Mutating a minibinder against molybdopterin synthase

The target is the catalytic subunit of molybdopterin synthase, an enzyme of molybdenum cofactor biosynthesis.

Target sequence: MAVSIQTEPFDPGAETNAFLLANAGAGAAVTFTGLVRSQPEDPIGALILECYPELAINQVTAMIEQAVVRFGLIRAKVIHRYGTLRPGEPIVQVMALAPHREAAFQGAEFLMDYLKTDAPFWKQEETPDGTRWVDAKSQDDAAKARWE

Starting binder, 73 residues: NPEYDRLTRQLKALERQSRKDMAAIKAKYPTDSSDDKRKRQAALDANWAKFRKDFDAILDKMLIVLRAMKANQ

Structure prediction before any mutation:
């Protein structure tokens, strides 16, 4: 399955190794892993991700198919968690397999820009002062627009 | 499928409007005072609740269309 939308933790190293097992024609793979970040000046206790899994699977699958065609990828995979995550936990992993490195980088970046701006995920952070909504704005919107 | 495309546009329009309203709420209650923090959070929670209600209604229609499209494959 090219898309996994799940509450369960995953192991990015194991997922990378599994993804690379079938590599005929590939000269490059790119993998990106996003983590829950907590900064000393603005600490969080948890990241709360909401989504509609059936909708998310459908939309992310369509974007993978688009990336494969657009950049000539051999294969791509996206793993994305939802629910409550703690600092340091992997949130998302994007993997792109291609004949050459430029296509692999472009495919992975295209998918990450989509996931940060248009994918149907909504974010809250738990802080010592309560929960707050996270806005994925401005620079992420501009980064996605370059692919349009 | 024209109906799926129409519903997708409606979902995206709802999302854009909700984010625009969120920005307006943050601008209306901009300070770190306890009054602003409380009012801002209540308004953001209400905005989210309205968005979820409207979004769920459209999503229900979209799931019917998706199931019909799968039945034709």
């Amino acid at each position: 399955m090219a898309v996994s939308i799940q509450t369960e933790p995953f192991d990015p190293g194991a997922e990378t190794n599994a993804f690379l097992l079938a590599n005929a024609g590939a000269g490059a793979a790119v993998t990106f892993t996003g983590l829950v970040r907590s900064q000393p000046e603005d600490p969080i206790g948890a990241l709360i991700l909401e989504c509609y899994p059936e909708l998310a699977i459908n939309q992310v699958t369509a974007m993978i198919e688009q990336a494969v065609v657009r950049f000539g990828l051999i294969r791509a995979k996206v793993i994305h968690r939802y629910g409550t995550l703690r600092p340091g936990e992997p949130i998302v992993q994007v993997m792109a397999l291609a004949p050459h490195r430029e296509a692999a980088f472009q495919g992975a970046e295209f998918l990450m820009d989509y996931l940060k701006t248009d994918a149907p995920f909504w974010k809250q952070e738990e802080t010592p002062d309560g929960t707050r909504w996270v806005d994925a704005k401005s620079q992420d919107d501009a980064a996605k627009a370059r692919w349009e | 499928n024209p109906e799926y495309d129409r519903l997708t546009r409606q979902l995206k329009a709802l999302e854009r409007q909700s984010r625009k309203d969120m920005a307006a709420i943050k601008a209306k209650y901009p300070t770190d005072s306890s009054d602003d923090k409380r009012k801002r959070q209540a308004a953001l929670d209400a905005n989210w609740a309205k968005f979820r209600k409207d979004f769920d209604a459209i999503l229900d229609k979209m799931l019917i269309v998706l199931r019909a499209m799968k039945a034709n494959q």

The site spans target strand residues E50, W122 and W133, loop residue Y52, and helix residues E54, L55 and N58. The starting binder meets it mainly with the second of its two helices. Every structure and binding outcome here comes from computation, not experiment. Each round mutates the parent sequence, meaning the best design so far.

Round 1. Applied to the parent sequence, W48R is predicted to disfavor binding. Binder W48 packs against target W122 and W133, while the arginine variant cannot be placed with confidence. A flexible, charged side chain is probably a poor substitute for a broad ring between two tryptophans.

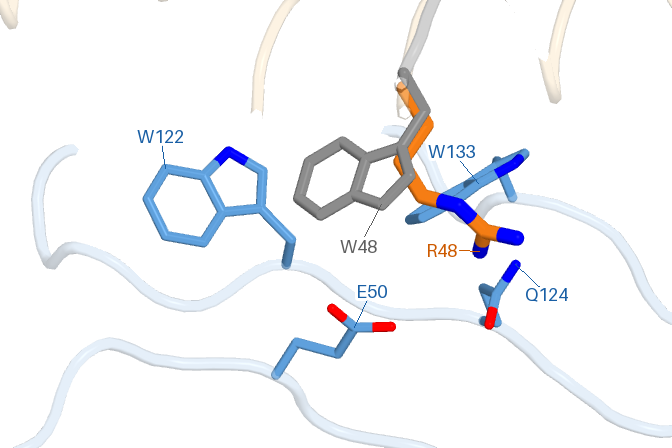
W48R overlaid on the parent's pose near target E50, W122, Q124 and W133, with the old side chain gray, the new one orange and target residues blue. The close-ups each come from a single predicted structure, whose polar contacts are dashed; the text follows the consensus of the predictions, so the two can differ.

Round 2. The predicted binding change for R52V is a decrease. Binder R52 forms a salt bridge with target E50, and valine has neither the reach nor the charge to do so. The variant's pose is uncertain, so the lost bridge is only a likely cause.

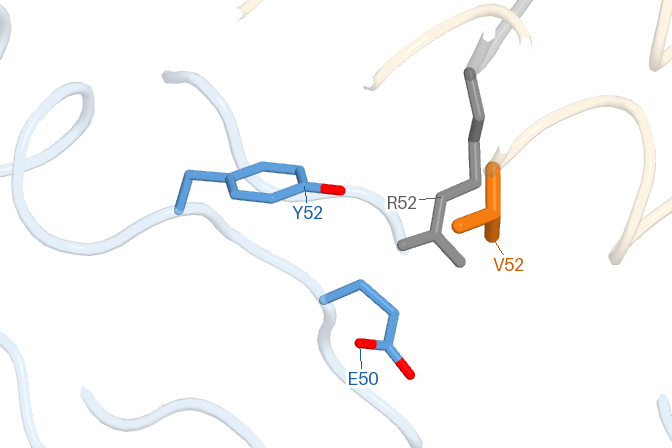
R52V beside target E50 and Y52.

Round 3. Variant Q41R has lower predicted affinity than the parent sequence. Binder Q41 only grazes target T131 and R132, and the variant yields no reliable pose. Repulsion between the new arginine and target R132 is one possible explanation.

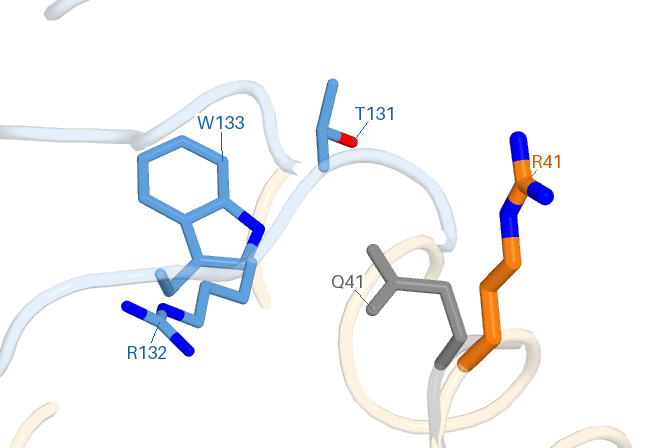
Q41R overlaid on the parent's pose near target T131, R132 and W133.

Round 4. F51H is predicted to favor binding strongly. Binder F51 packs against target W122, whereas histidine makes no lasting contact. Elsewhere, binder L59 reaches target W122, binder D60 packs against and hydrogen-bonds to target Y52, and binder F55 leaves that tyrosine. The gain may come from this resettling of the helix more than from histidine itself. F51H enters the parent sequence.

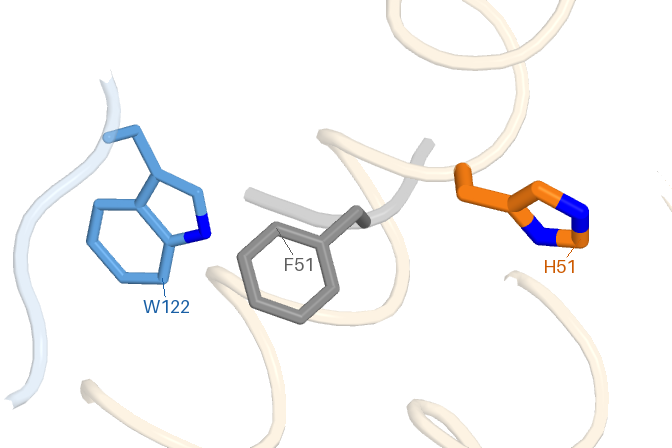
F51H beside target W122.

Round 5. For S33D, the computed change in binding is essentially none. This position lies in the binder's connecting loop, where neither serine nor aspartate holds a contact with the target, so the added charge has no evident partner. The parent keeps serine.

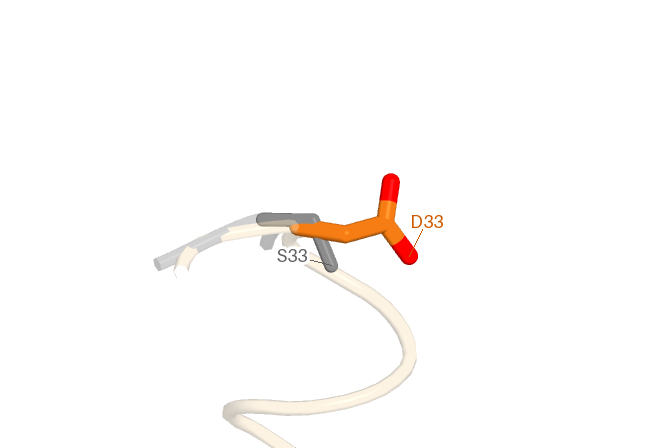
S33D, with no target residue close enough to be drawn.

Round 6. Variant D45W falls far below the parent sequence in predicted affinity. Binder D45 hydrogen-bonds to the backbone of target W133, and with tryptophan no trustworthy pose emerges. The large ring cannot accept that bond and may also crowd the target strand.

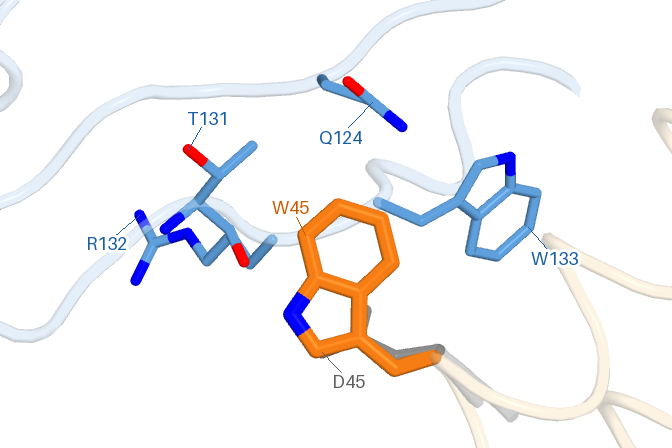
D45W overlaid on the parent's pose near target Q124, T131, R132 and W133.

Round 7. Applied to the parent that now carries H51, Q41R is predicted to disfavor binding strongly. Binder Q41 here brushes target R132 and W133, and arginine again leaves the pose unresolved. Seeing this in two backgrounds suggests that even a lightly touching position can have little tolerance for a long, positive side chain.

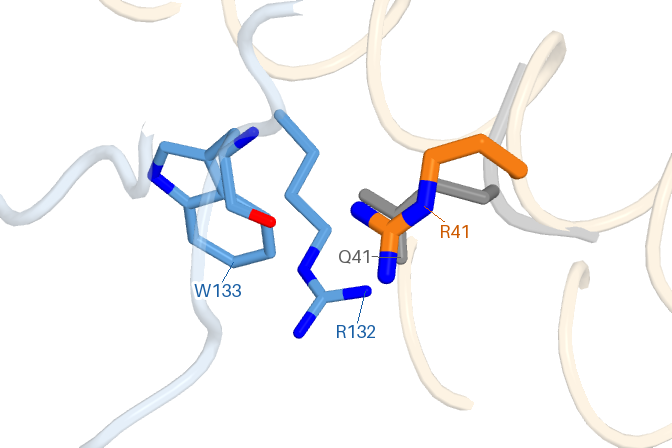
Q41R overlaid on the parent's pose near target R132 and W133.

Round 8. The predicted binding change for F55R is an increase. In this parent, binder F55 has no stable contact, but arginine forms a salt bridge with target E50 and lies against target W122, a fitting use of a cation beside an acid and an aromatic ring. The first helix also engages: binder L11 packs on target W122, binder E15 hydrogen-bonds to it, and binder K12 pairs with target D118. These gains appear to outweigh losing the salt bridge from binder K26 to target D135 and the hydrogen bond from binder D56 to target Y52. F55R is carried forward.

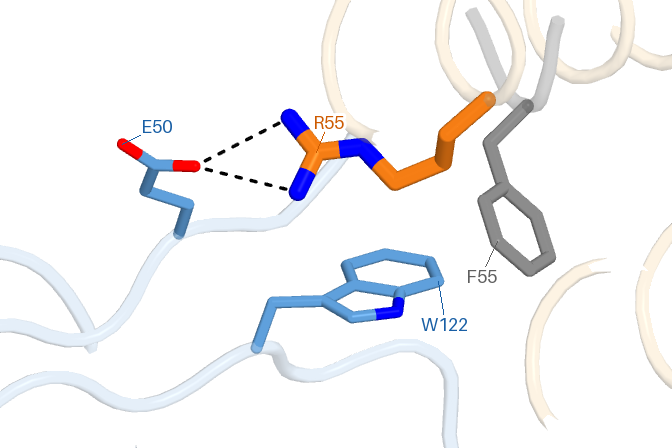
F55R beside target E50 and W122.

Round 9. Variant K70L roughly matches the parent sequence in predicted affinity. Leucine gives up the salt bridge between binder K70 and target E54, and binder W48 loses its packing on target W122. The bridge, near the binder's C-terminus, seems to contribute little. The parent is unchanged.

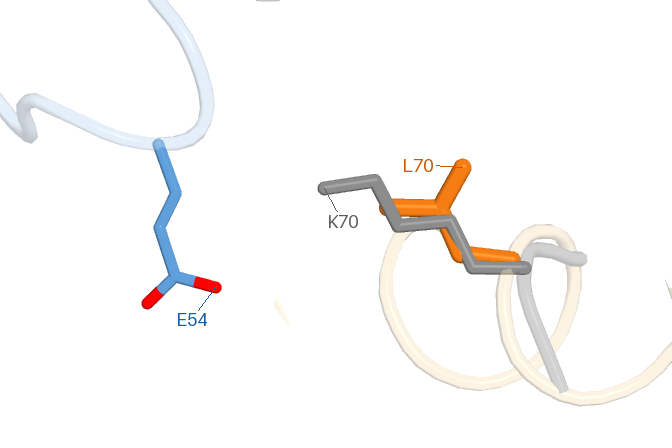
K70L beside target E54.

Round 10. M62F is expected to disfavor binding. Methionine and phenylalanine both pack against target L55, but with the ring present, binder Y4 and L59 lose their contacts with that leucine. The rigid side chain plausibly displaces neighbors that flexible methionine accommodates.

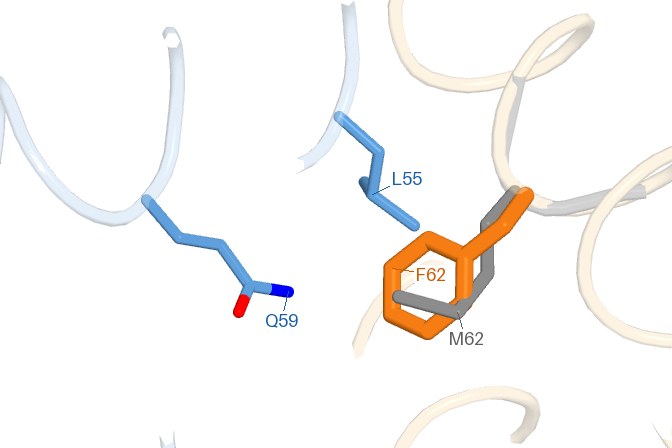
M62F beside target L55 and Q59.

Round 11. For K70Q, the predicted change in binding is negligible. Glutamine also drops the salt bridge to target E54, and binder D56 stops packing on target Y52. With polar and nonpolar replacements both tolerated, the charge at binder position 70 looks optional. Lysine stays.

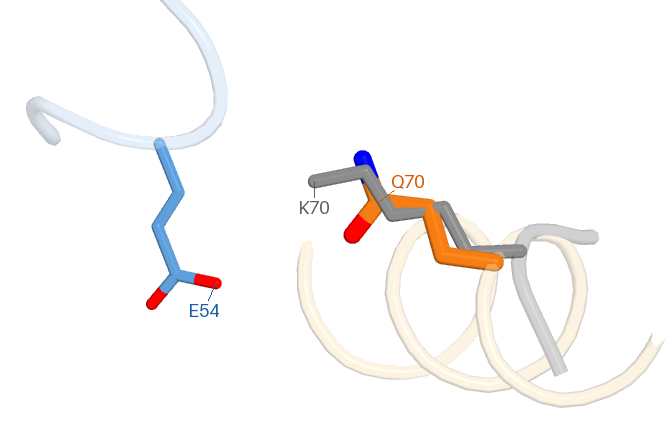
K70Q beside target E54.

Round 12. Variant E15D has about the same modelled affinity as the parent sequence. The shorter aspartate keeps the hydrogen bond and packing with target W122 but loses the salt bridge to target K137, while binder L44 gains a backbone hydrogen bond to target W133. Either the bridge matters little or the changes offset each other. The parent retains glutamate.

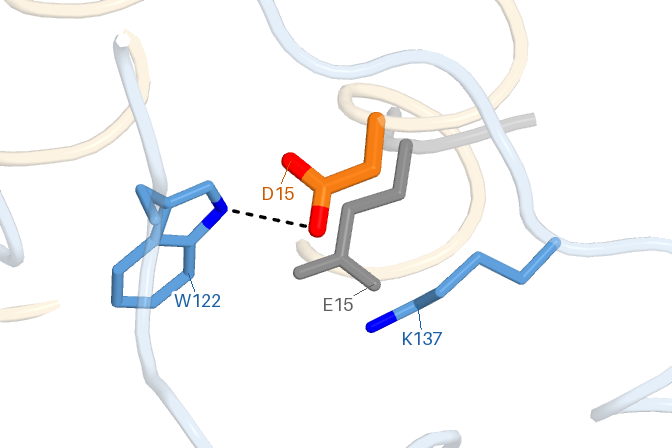
E15D beside target W122 and K137.

Round 13. Applied to the parent sequence, L59G is predicted to disfavor binding sharply. Binder L59 packs against target Y52, L55 and W122, whereas glycine scarcely reaches the first two. Binder L63 picks up contact with target Y52 as binder D56 loses it. Removing the side chain probably leaves a hole in the hydrophobic center, and glycine may also loosen the helix.

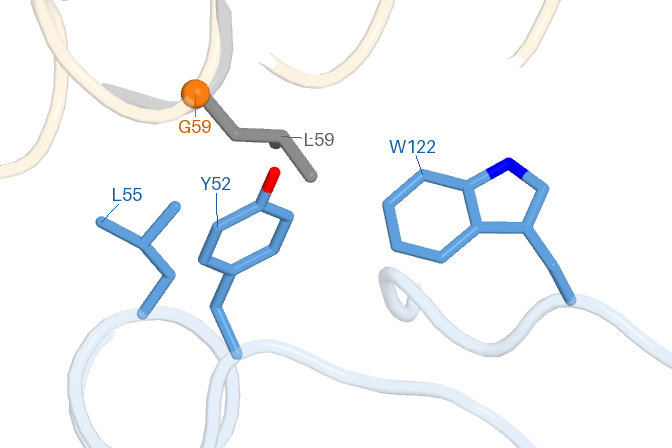
L59G beside target Y52, L55 and W122.

Round 14. The computed binding change for Y4L/R55F is a large decrease. Binder Y4 packs on target L55, while leucine only skims target N58. Phenylalanine at binder position 55 still touches target W122 but cannot pair with target E50. Binder L11 and E15 lose, respectively, their packing and hydrogen bond to target W122, and binder D45 loses its bond to target W133, although binder M22 gains packing there. Round 8 suggests that removing the arginine contributes, but the cost of Y4L is not isolated.

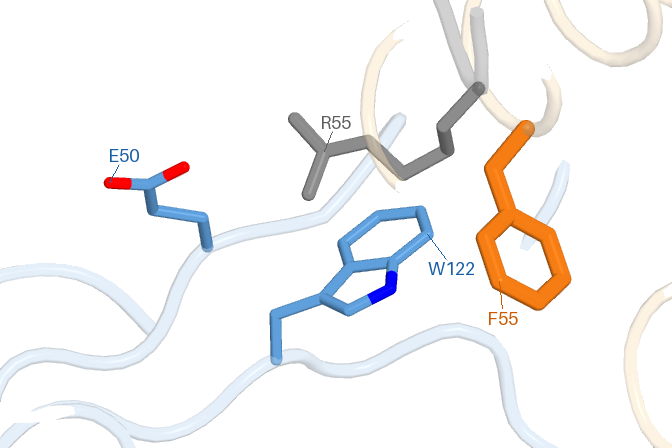
R55F beside target E50 and W122.

Round 15. Variant R52W has much lower predicted affinity than the parent sequence. Tryptophan trades the salt bridge to target E50 for packing against target E50, W122 and W133. Meanwhile, binder D45 loses its hydrogen bond to target W133, binder W48 its packing on target W122, and binder D56 its packing on target Y52. Added bulk apparently cannot replace the charge pair.

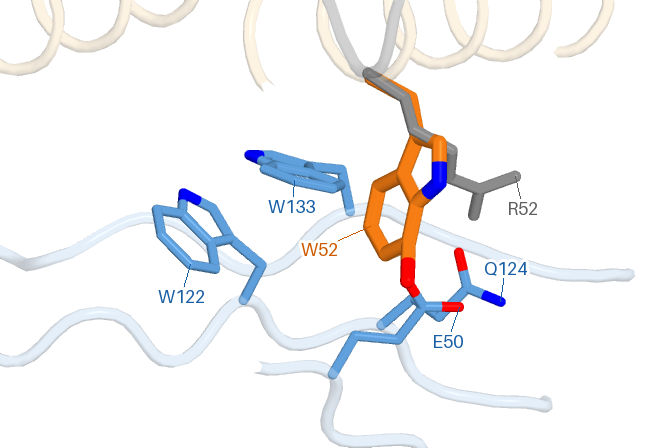
R52W beside target E50, W122, Q124 and W133.

Round 16. Together, L44V/R52M are predicted to disfavor binding. Leucine and valine at binder position 44 both make only glancing contact with target W133. Methionine barely reaches target E50, and the same binder D45, W48 and D56 contacts vanish as in round 15. The mutations are not separated, but all three replacements of binder R52 fit a need for its positive charge.

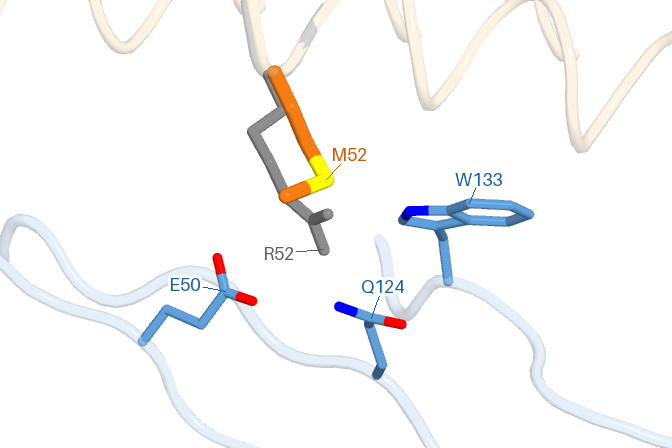
R52M beside target E50, Q124 and W133.

Round 17. The predicted binding change for L66Q is close to none. Binder L66 packs on target E54, L55 and N58. Glutamine keeps the latter two contacts and hydrogen-bonds to target N58 and the backbone of target E54, while binder Y4 exchanges packing on target L55 for a hydrogen bond to target Q59. This partly polar edge seems to accept either chemistry. Leucine is retained.

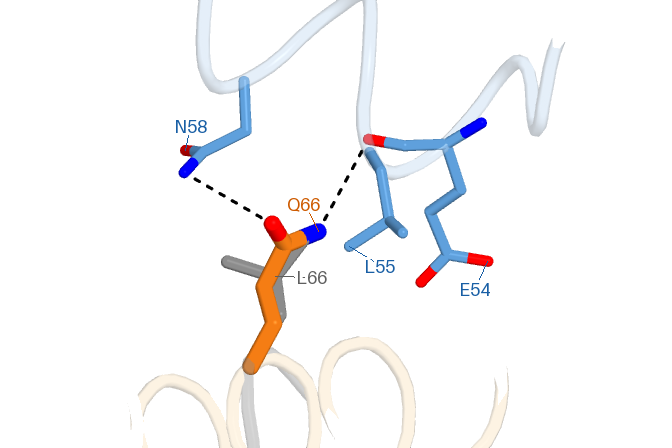
L66Q beside target E54, L55 and N58.

Round 18. Variant N47L/H51F has higher predicted affinity than the parent sequence. Neither binder N47 nor H51 holds a target contact, but leucine packs on target W133 and phenylalanine on both target W122 and W133. Binder S18 and M22 also close on target W133, and binder W48 meets target E50, though the hydrogen bond from binder D45 is lost. Better burial of the tryptophans is a likely explanation, with neither mutation credited alone. Both are carried forward, undoing round 4 and suggesting that the best residue at binder position 51 depends on its neighbors.

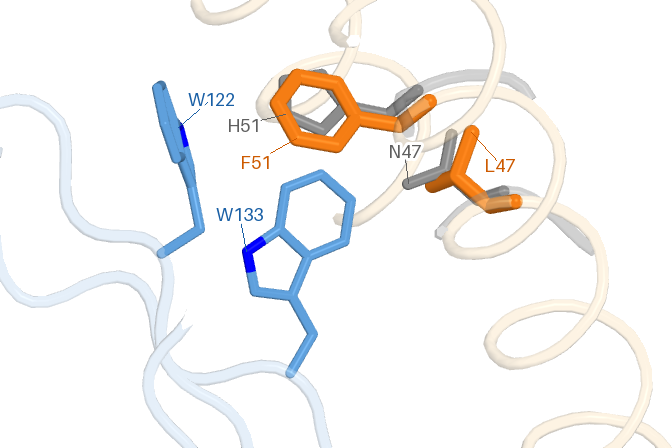
N47L/H51F beside target W122 and W133.

Round 19. Applied to the parent sequence, K70R is predicted to be binding-neutral. Binder K70 now only grazes target E54, and arginine forms a salt bridge with it. Making this bridge seems to matter as little as breaking it did earlier, so the parent stands.

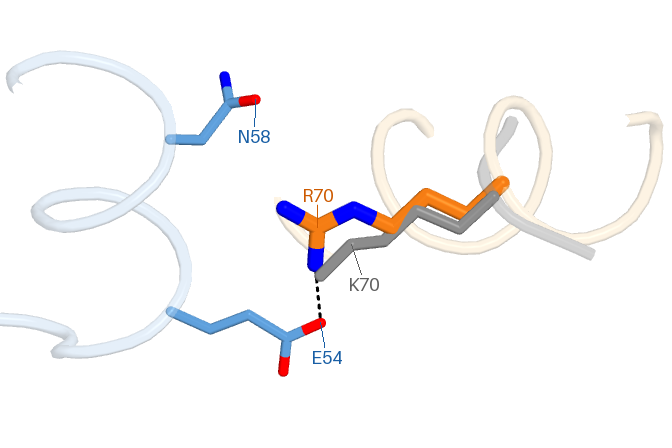
K70R beside target E54 and N58.

The best design overall comes from round 18. It differs from the start only by N47L/F55R, has a confidently modelled interface, and is predicted to bind far better.

Final binder: NPEYDRLTRQLKALERQSRKDMAAIKAKYPTDSSDDKRKRQAALDALWAKFRKDRDAILDKMLIVLRAMKANQ

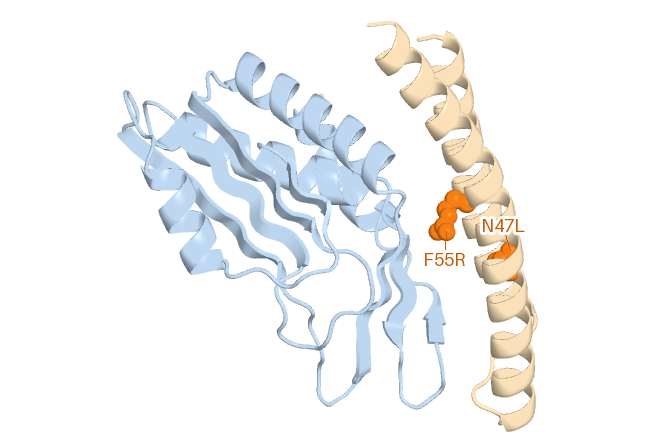
The final complex, with the target pale blue, the binder pale orange and side chains that differ from the start shown as orange spheres.

For this target, the predictions favor a hydrophobic cover over its W122 and W133. Binder W48 and F51 contact both rings, with binder L47, S18 and M22 on target W133 and binder L11 and E15 on target W122. Phenylalanine at binder position 51 is favored in the company of L47 and R55, whereas histidine does better in the starting background. Beside this patch, the models prefer arginines at binder positions 52 and 55, both paired with target E50.

Around target Y52 and L55, the predictions favor leucine at binder position 59 and flexible methionine at 62, with binder D60 hydrogen-bonding to the tyrosine. The margins appear more forgiving: binder position 15 accepts either acid, 33 serine or aspartate, 66 leucine or glutamine, and 70 charged or neutral side chains, all without predicted gain.

The binder changes that the predictions advise against are arginine at 41 or 48, uncharged residues at 52, glycine at 59, and bulky rings at 45 or 62. Above all, they favor side chains that add contact with the target's tryptophans or E50 while leaving the neighboring packing intact.